The target is nuclear receptor 2C2-associated protein: MANLIDEHTKIRVSSVLNRDTTNFGKKHLIDGNGDTCWNSDQGTPQWVCLDFNNPVVPSEVQLQFQGGFAGKEVKVEAVDAISDTTTRTDIFPEDNNALQTFPLQLDTPIKRLRIVFRTGTDMFGRIVLYHLALIGKNRQ

We start from this nanobody, numbered sequentially along its chain: QVQLQESGGGLVQAGGSLRLSCAASGNTSIIVVMGWYRQAPGKEREFVAGIIGGYTKYADSVKGRFTISRDNAKNTVYLQMNSLKPEDTAVYYCAARDSGGRVSYWGQGTQVTVSS

A model of the two together, with the target as the first chain:
Amino acid sequence: MANLIDEHTKIRVSSVLNRDTTNFGKKHLIDGNGDTCWNSDQGTPQWVCLDFNNPVVPSEVQLQFQGGFAGKEVKVEAVDAISDTTTRTDIFPEDNNALQTFPLQLDTPIKRLRIVFRTGTDMFGRIVLYHLALIGKNRQ
Amino acid sequence: QVQLQESGGGLVQAGGSLRLSCAASGNTSIIVVMGWYRQAPGKEREFVAGIIGGYTKYADSVKGRFTISRDNAKNTVYLQMNSLKPEDTAVYYCAARDSGGRVSYWGQGTQVTVSS
Repeated sequence: MANLIDEHTKIRVSSVLNRDTTNFGKKHLIDGNGDTCWNSDQGTPQWVCLDFNNPVVPSEVQLQFQGGFAGKEVKVEAVDAISDTTTRTDIFPEDNNALQTFPLQLDTPIKRLRIVFRTGTDMFGRIVLYHLALIGKNRQ
Repeated sequence: QVQLQESGGGLVQAGGSLRLSCAASGNTSIIVVMGWYRQAPGKEREFVAGIIGGYTKYADSVKGRFTISRDNAKNTVYLQMNSLKPEDTAVYYCAARDSGGRVSYWGQGTQVTVSS
């Protein structure tokens, strides 16, 4: 099992606090540095979108928030690379700083995964995410 | 850049079988996913079956009756359709997707008609 997100994965986010991509941008989701994060701007929903040039078969997603700025009602949308159908999984993270793991029940490669933070624990809808990983067996 | 040509359609009685073929030509190295869609009169085009690497996927309505396979040496994908039903009547389209994941190439379609 390995992290399926790599340097070829296209990452997009809904917003970045004050448009300060240097300090709070999407690159911090995967840089392996526990001191850096993606910090969204205000509003709901916030989201992260991953596009895989070579489709992958993930079994779980891992998220690490800043407590107080966690997702609360979160939808994981996976677009199947073969059929273009979307599988939706609802997850309900705890409001803390722990690395949290959520199973995905996917059996064929996906080309896109979108994590939608429909609501969060911050009163202004901000999300602070230190780490995002997508775990699976092999790349396709 | 990529051309897809279907063959093998026709008229068959319910319970019968047909095998569709789709040959790809041109710049075939960019193709990642190949598959089949179908469109019955008055309905939207729907996914039937697809293949990438060692993975296959089927629409629920055809699972257990249809089998997709690929011959990489011939750049050809096949759809073996068994236990055909009148509701399988449609124009069947071969489709291919490049590494960007969108369906980028379509065949012209081949008619399959299943009589009762």

All structures and binding effects here, however plausible, are computed rather than measured.

## G50M + I52Y

We begin with two substitutions in the binder's CDR2, where G50 grazes target I82 and I52 rests against target P55, I82 and P109. The pair is predicted to impair binding severely, leaving no reliable pose. Both side chains grow, so crowding around I82 is a likely cause.

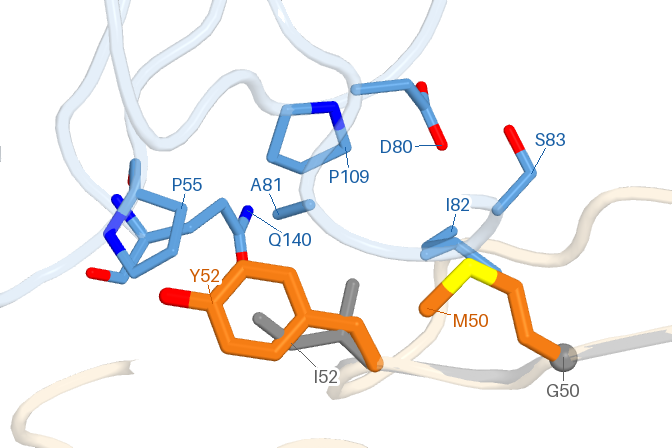
G50M + I52Y overlaid on the earlier pose near target P55, I82 and P109, with old side chains gray, new ones orange and target residues blue. Dashes in these pictures mark polar contacts in a single prediction; the text follows the consensus of the predictions, so the two can differ.

## K57E + S99Q

Binder K57, in CDR2, lies against target D80, I82 and S83 and forms a salt bridge with D80. S99, in CDR3, touches target N53. With both replaced, predicted binding is essentially unchanged. E57 puts a like charge near D80 but hydrogen-bonds to target S83 and T108, while Q99 adds a hydrogen bond to target N54. These gains may offset the lost bridge. We keep the starting design.

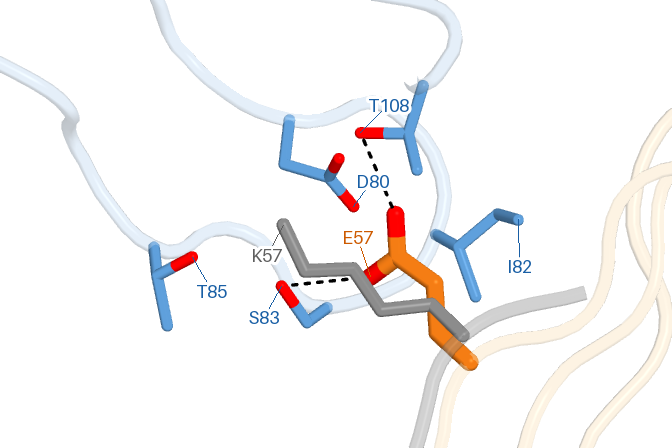
K57E beside target D80, S83 and T108.

## G50L + G101S

This variant replaces two binder glycines: G50, beside target I82, and CDR3's G101, whose backbone hydrogen-bonds to target K111. It is computed to be highly unfavorable, and no dependable complex emerges. Leucine may not fit beside I82, though serine could also disturb the CDR3 backbone.

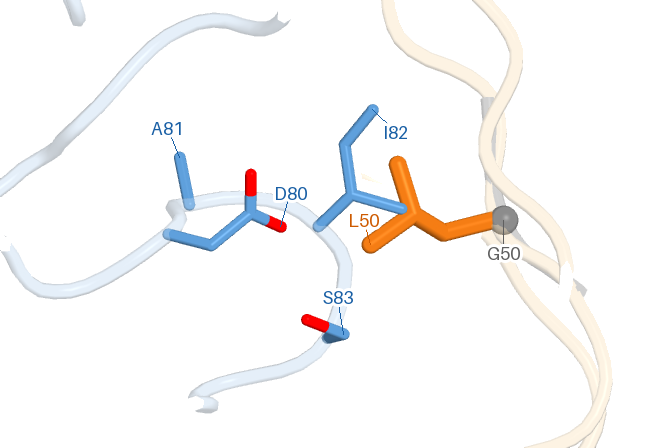
G50L overlaid on the earlier pose near target A81, I82 and S83.

## G50Y + S99K

Now tyrosine replaces the glycine skimming target I82, and lysine replaces the serine on target N53. Predicted binding is greatly reduced, with the nanobody's placement uncertain. Enlarging position 50 is the common thread so far, suggesting that the target needs that space.

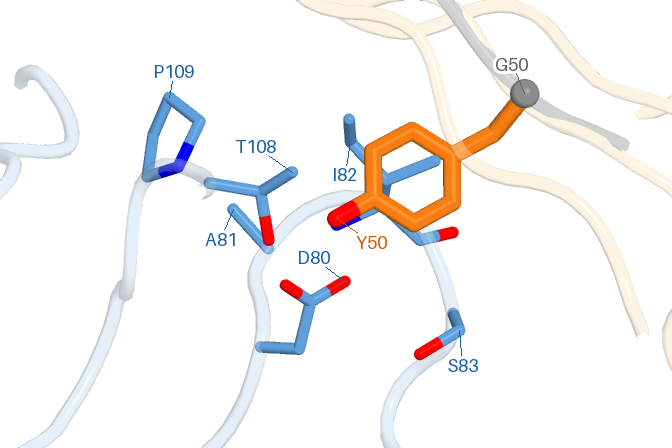
G50Y overlaid on the earlier pose near target I82, T108 and P109.

## K57P + R97H

Here we exchange two salt-bridging residues: K57, paired with target D80, and CDR3's R97, paired with target D84 but also near the positive K111. The variant is far inferior by the score and has no trustworthy pose. Proline is uncharged and histidine mostly so, which probably removes both bridges. Proline may also strain the backbone.

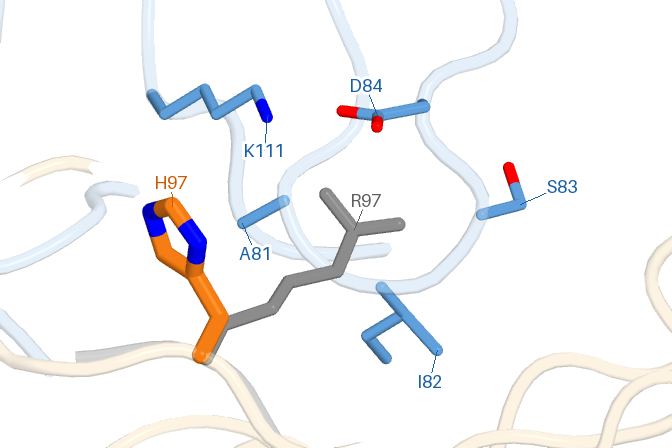
R97H overlaid on the earlier pose near target D84 and K111.

## I52L + S99A

Binder I52 sits on the nonpolar patch of target P55, I82 and P109, and S99 meets target N53. These modest substitutions are predicted to improve binding. L52 keeps the same partners, while A99 only brushes target N53 and N54. Leucine's different branching may fit the patch better, but the contacts show no clear cause. We carry both forward.

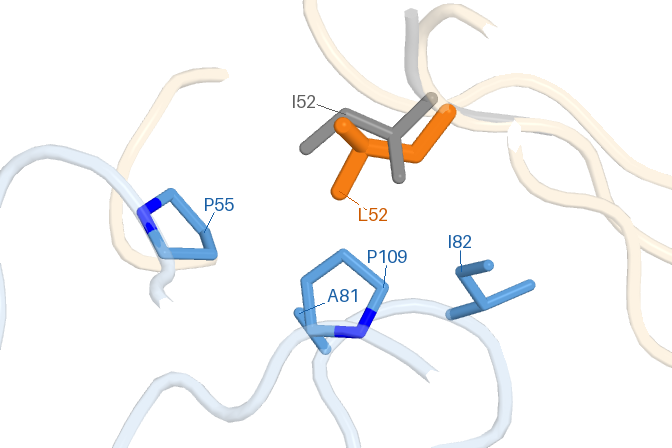
I52L against target P55, I82 and P109.

## R97K + G100T

In the best design so far, R97 bridges to target D84 and hydrogen-bonds to the backbone of target A81 and I82. Nearby in CDR3, G100 lightly touches target N53 and K111. Predicted binding is improved by the pair, and both stay. K97 preserves the bridge and hydrogen bonds, though its charge lies near K111, and T100 makes no lasting contact. The contacts leave the gain unexplained.

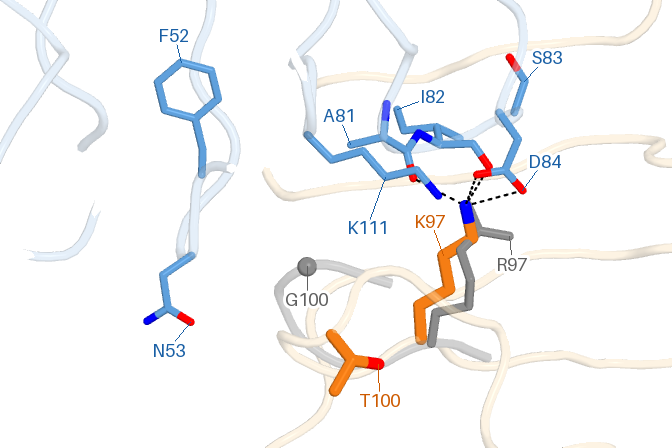
R97K + G100T near target N53, A81, I82, D84 and K111.

## Y55R + K97I

The binder's Y55, in CDR2, lies on target V57 and P109, while K97 holds target D84 and the neighboring backbone. Replacing them is predicted to weaken binding drastically, and no convincing pose remains. Isoleucine cannot make lysine's polar bonds, and arginine is probably a poor substitute for a ring on a nonpolar surface.

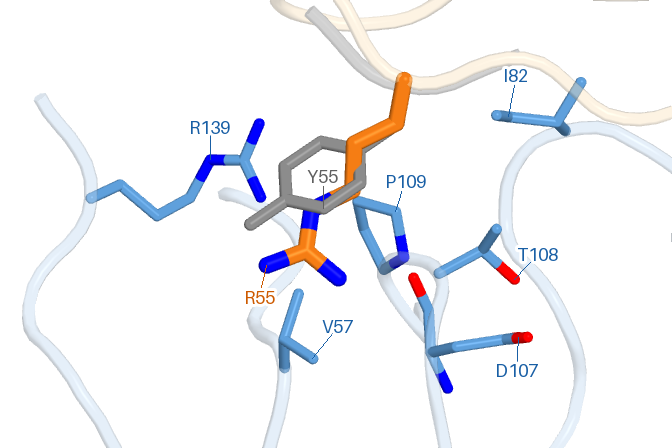
Y55R overlaid on the earlier pose near target V57 and P109.

## G53D + S104T

Neither G53 in CDR2 nor S104 in CDR3 touches the target consistently. This variant is computed to be favorable and becomes the best design so far. D53 forms a salt bridge with target R139, while T104 still makes no steady contact. Binder Y55 also gains contact with target D107, and A99 settles against target N54. The new charge pair is the likeliest explanation, although D53 is never tested alone.

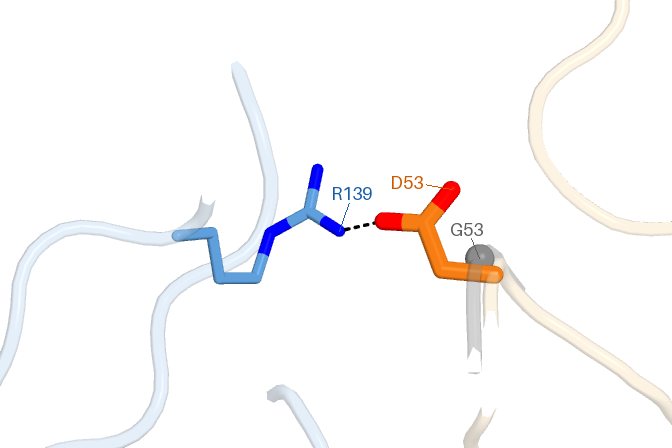
G53D beside target R139.

## G50R + K97G

We return to G50, at the edge of target I82, and K97, the partner of target D84. By the score, this combination is greatly inferior, with no credible pose. It adds bulk where room seems scarce and deletes the side chain that makes the bridge. Either could be responsible.

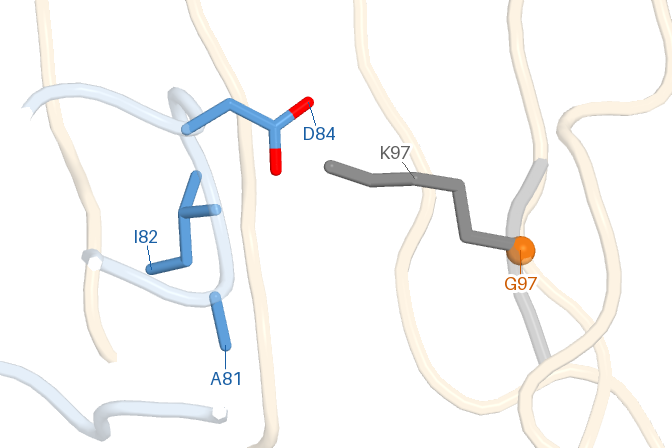
K97G overlaid on the earlier pose near target A81, I82 and D84.

## L52R + G101W

Binder L52 covers target P55, I82 and P109, and G101 now just reaches target K111. Predicted binding is sharply reduced. R52 loses P109, although W101 lies against target N53, P55 and K111. Elsewhere, binder Y55 loses target D107 and T108, and K57 loses target S83. A charge on the nonpolar patch, or tryptophan's bulk, may push CDR2 out of place.

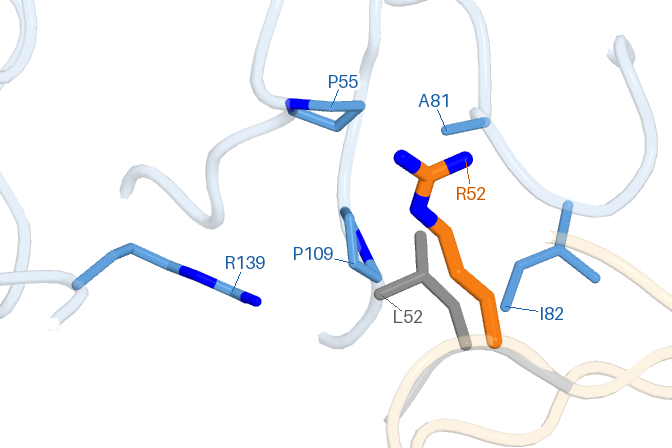
L52R near target P55, I82 and P109.

## V33Y + A99H

V33, in the binder's CDR1, presses on target I82, and A99 on target N54. Enlarging both is predicted to impair binding substantially. Y33 gives up I82 and only skims target A81. H99 hydrogen-bonds to target N53, and binder R102 gains a bridge to target D51. However, L52 loses target P55, and K97 its bond to the target's A81 backbone. The rings seem to shift the binder, trading central contacts for peripheral ones.

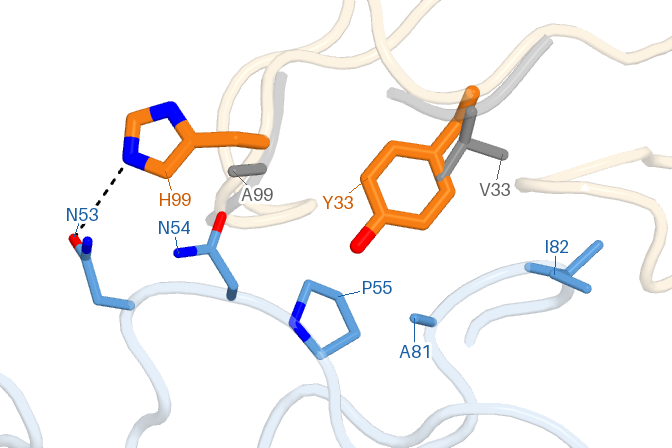
V33Y + A99H near target N53, N54, A81 and I82.

## L52F + Y55R

Both sites are in CDR2, with L52 on target P55, I82 and P109, and Y55 across target V57, D107, T108 and P109. The variant is computed to be unfavorable. F52 keeps leucine's partners and reaches target R139, but binder D53 loses its bridge to that residue. R55 retains only P109. The lost tyrosine packing and charge pair plausibly account for the decline.

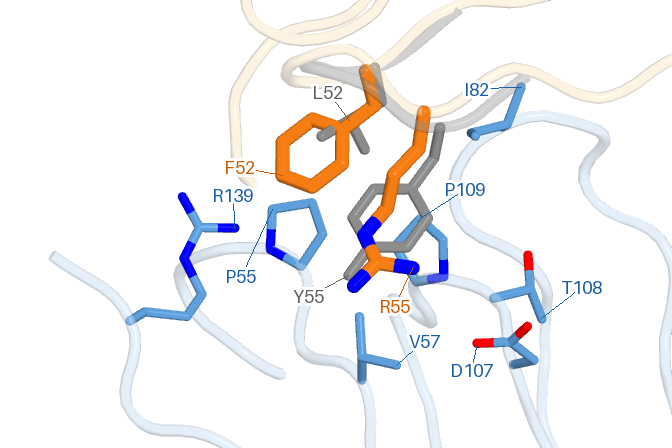
L52F + Y55R near target P55, V57, P109 and R139.

## K97V + A99V

Valine now replaces both the lysine bonded to target A81, I82 and D84 and the alanine on target N54. This is predicted to weaken binding. V97 has no stable partner, and V99 makes only glancing contacts from target F52 to P55. Losing lysine's polar bonds is the probable cost.

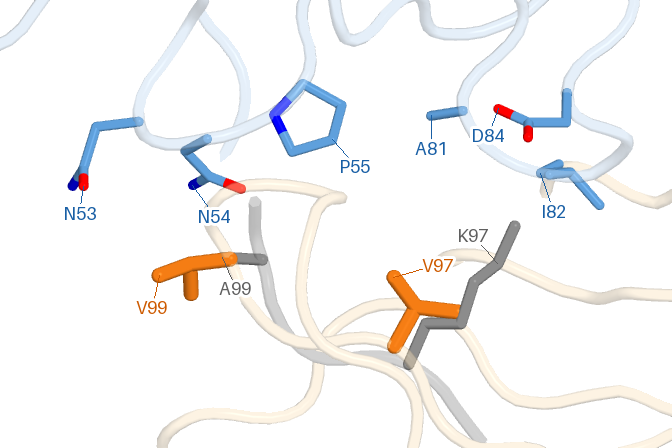
K97V + A99V near target N54, A81, I82 and D84.

## K97W + G101D

We again exchange the lysine paired with target D84, this time along with the glycine grazing target K111. Predicted binding is reduced. W97 leans on K111 but lacks lysine's bonds, and D101 finds no steady partner despite its complementary charge. Binder R102 bridges to target D51, though near the positive R112. These new contacts apparently cannot replace those of K97.

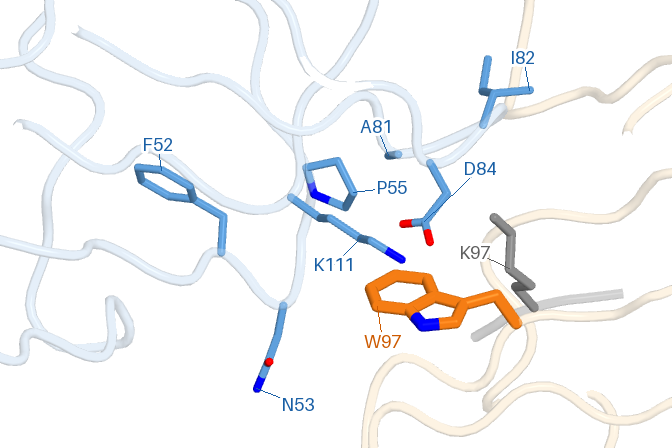
K97W near target D84 and K111.

## K57R + K97R

Arginine replaces the lysines that bridge to target D80 and D84. Predicted binding stays about the same, so the best design so far stands. Both bridges survive, although R57 loses target S83 and R97 lacks the backbone hydrogen bonds. Positive charge seems to matter more at 97 than which residue supplies it.

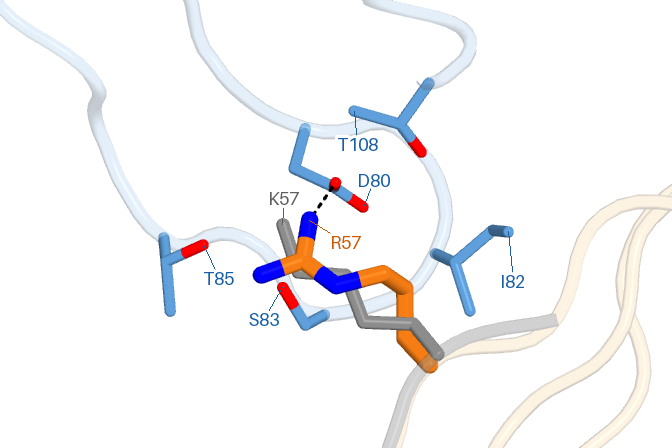
K57R beside target D80, I82 and S83.

## What the predictions favor

The best design overall carries I52L + G53D + R97K + S99A + G100T + S104T. It is far superior to the start by the score, and its interface is predicted with confidence.

Its sequence is: QVQLQESGGGLVQAGGSLRLSCAASGNTSIIVVMGWYRQAPGKEREFVAGILDGYTKYADSVKGRFTISRDNAKNTVYLQMNSLKPEDTAVYYCAAKDATGRVTYWGQGTQVTVSS

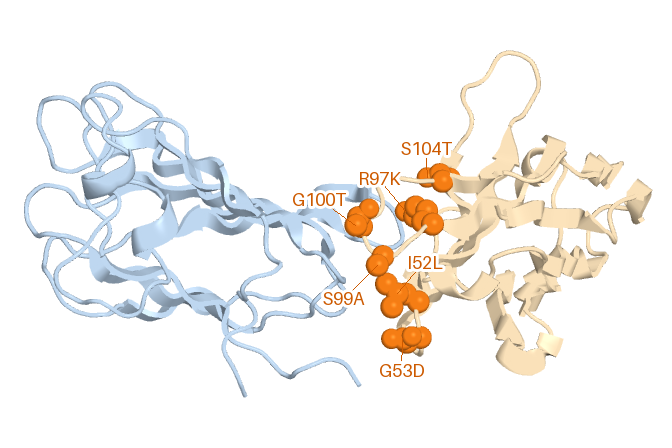
The final complex, with the target pale blue, the binder pale orange and side chains that differ from the start as orange spheres.

The predictions favor nonpolar packing around target I82, supplied by binder V33, framework F47 and L52. Leucine at 52 also covers target P55 and P109, and tyrosine at 55 spreads over target V57 and D107 through P109.

Around this core, they favor complementary charges. Binder position 97 needs lysine or arginine facing target D84, and aspartate at 53 pairs with target R139. Position 57 is more forgiving: lysine or arginine bridges to target D80, but a glutamate variant holds level with other bonds. Alanine at 99 suffices beside target N54, and glutamine appears tolerated.

The changes to avoid are any bulky replacement for binder G50, loss of the positive charge at 97, arginine at 52 or 55, and probably large rings at 33 or 52. Because every substitution comes paired with another, these preferences are inferences, best supported at positions 50 and 97.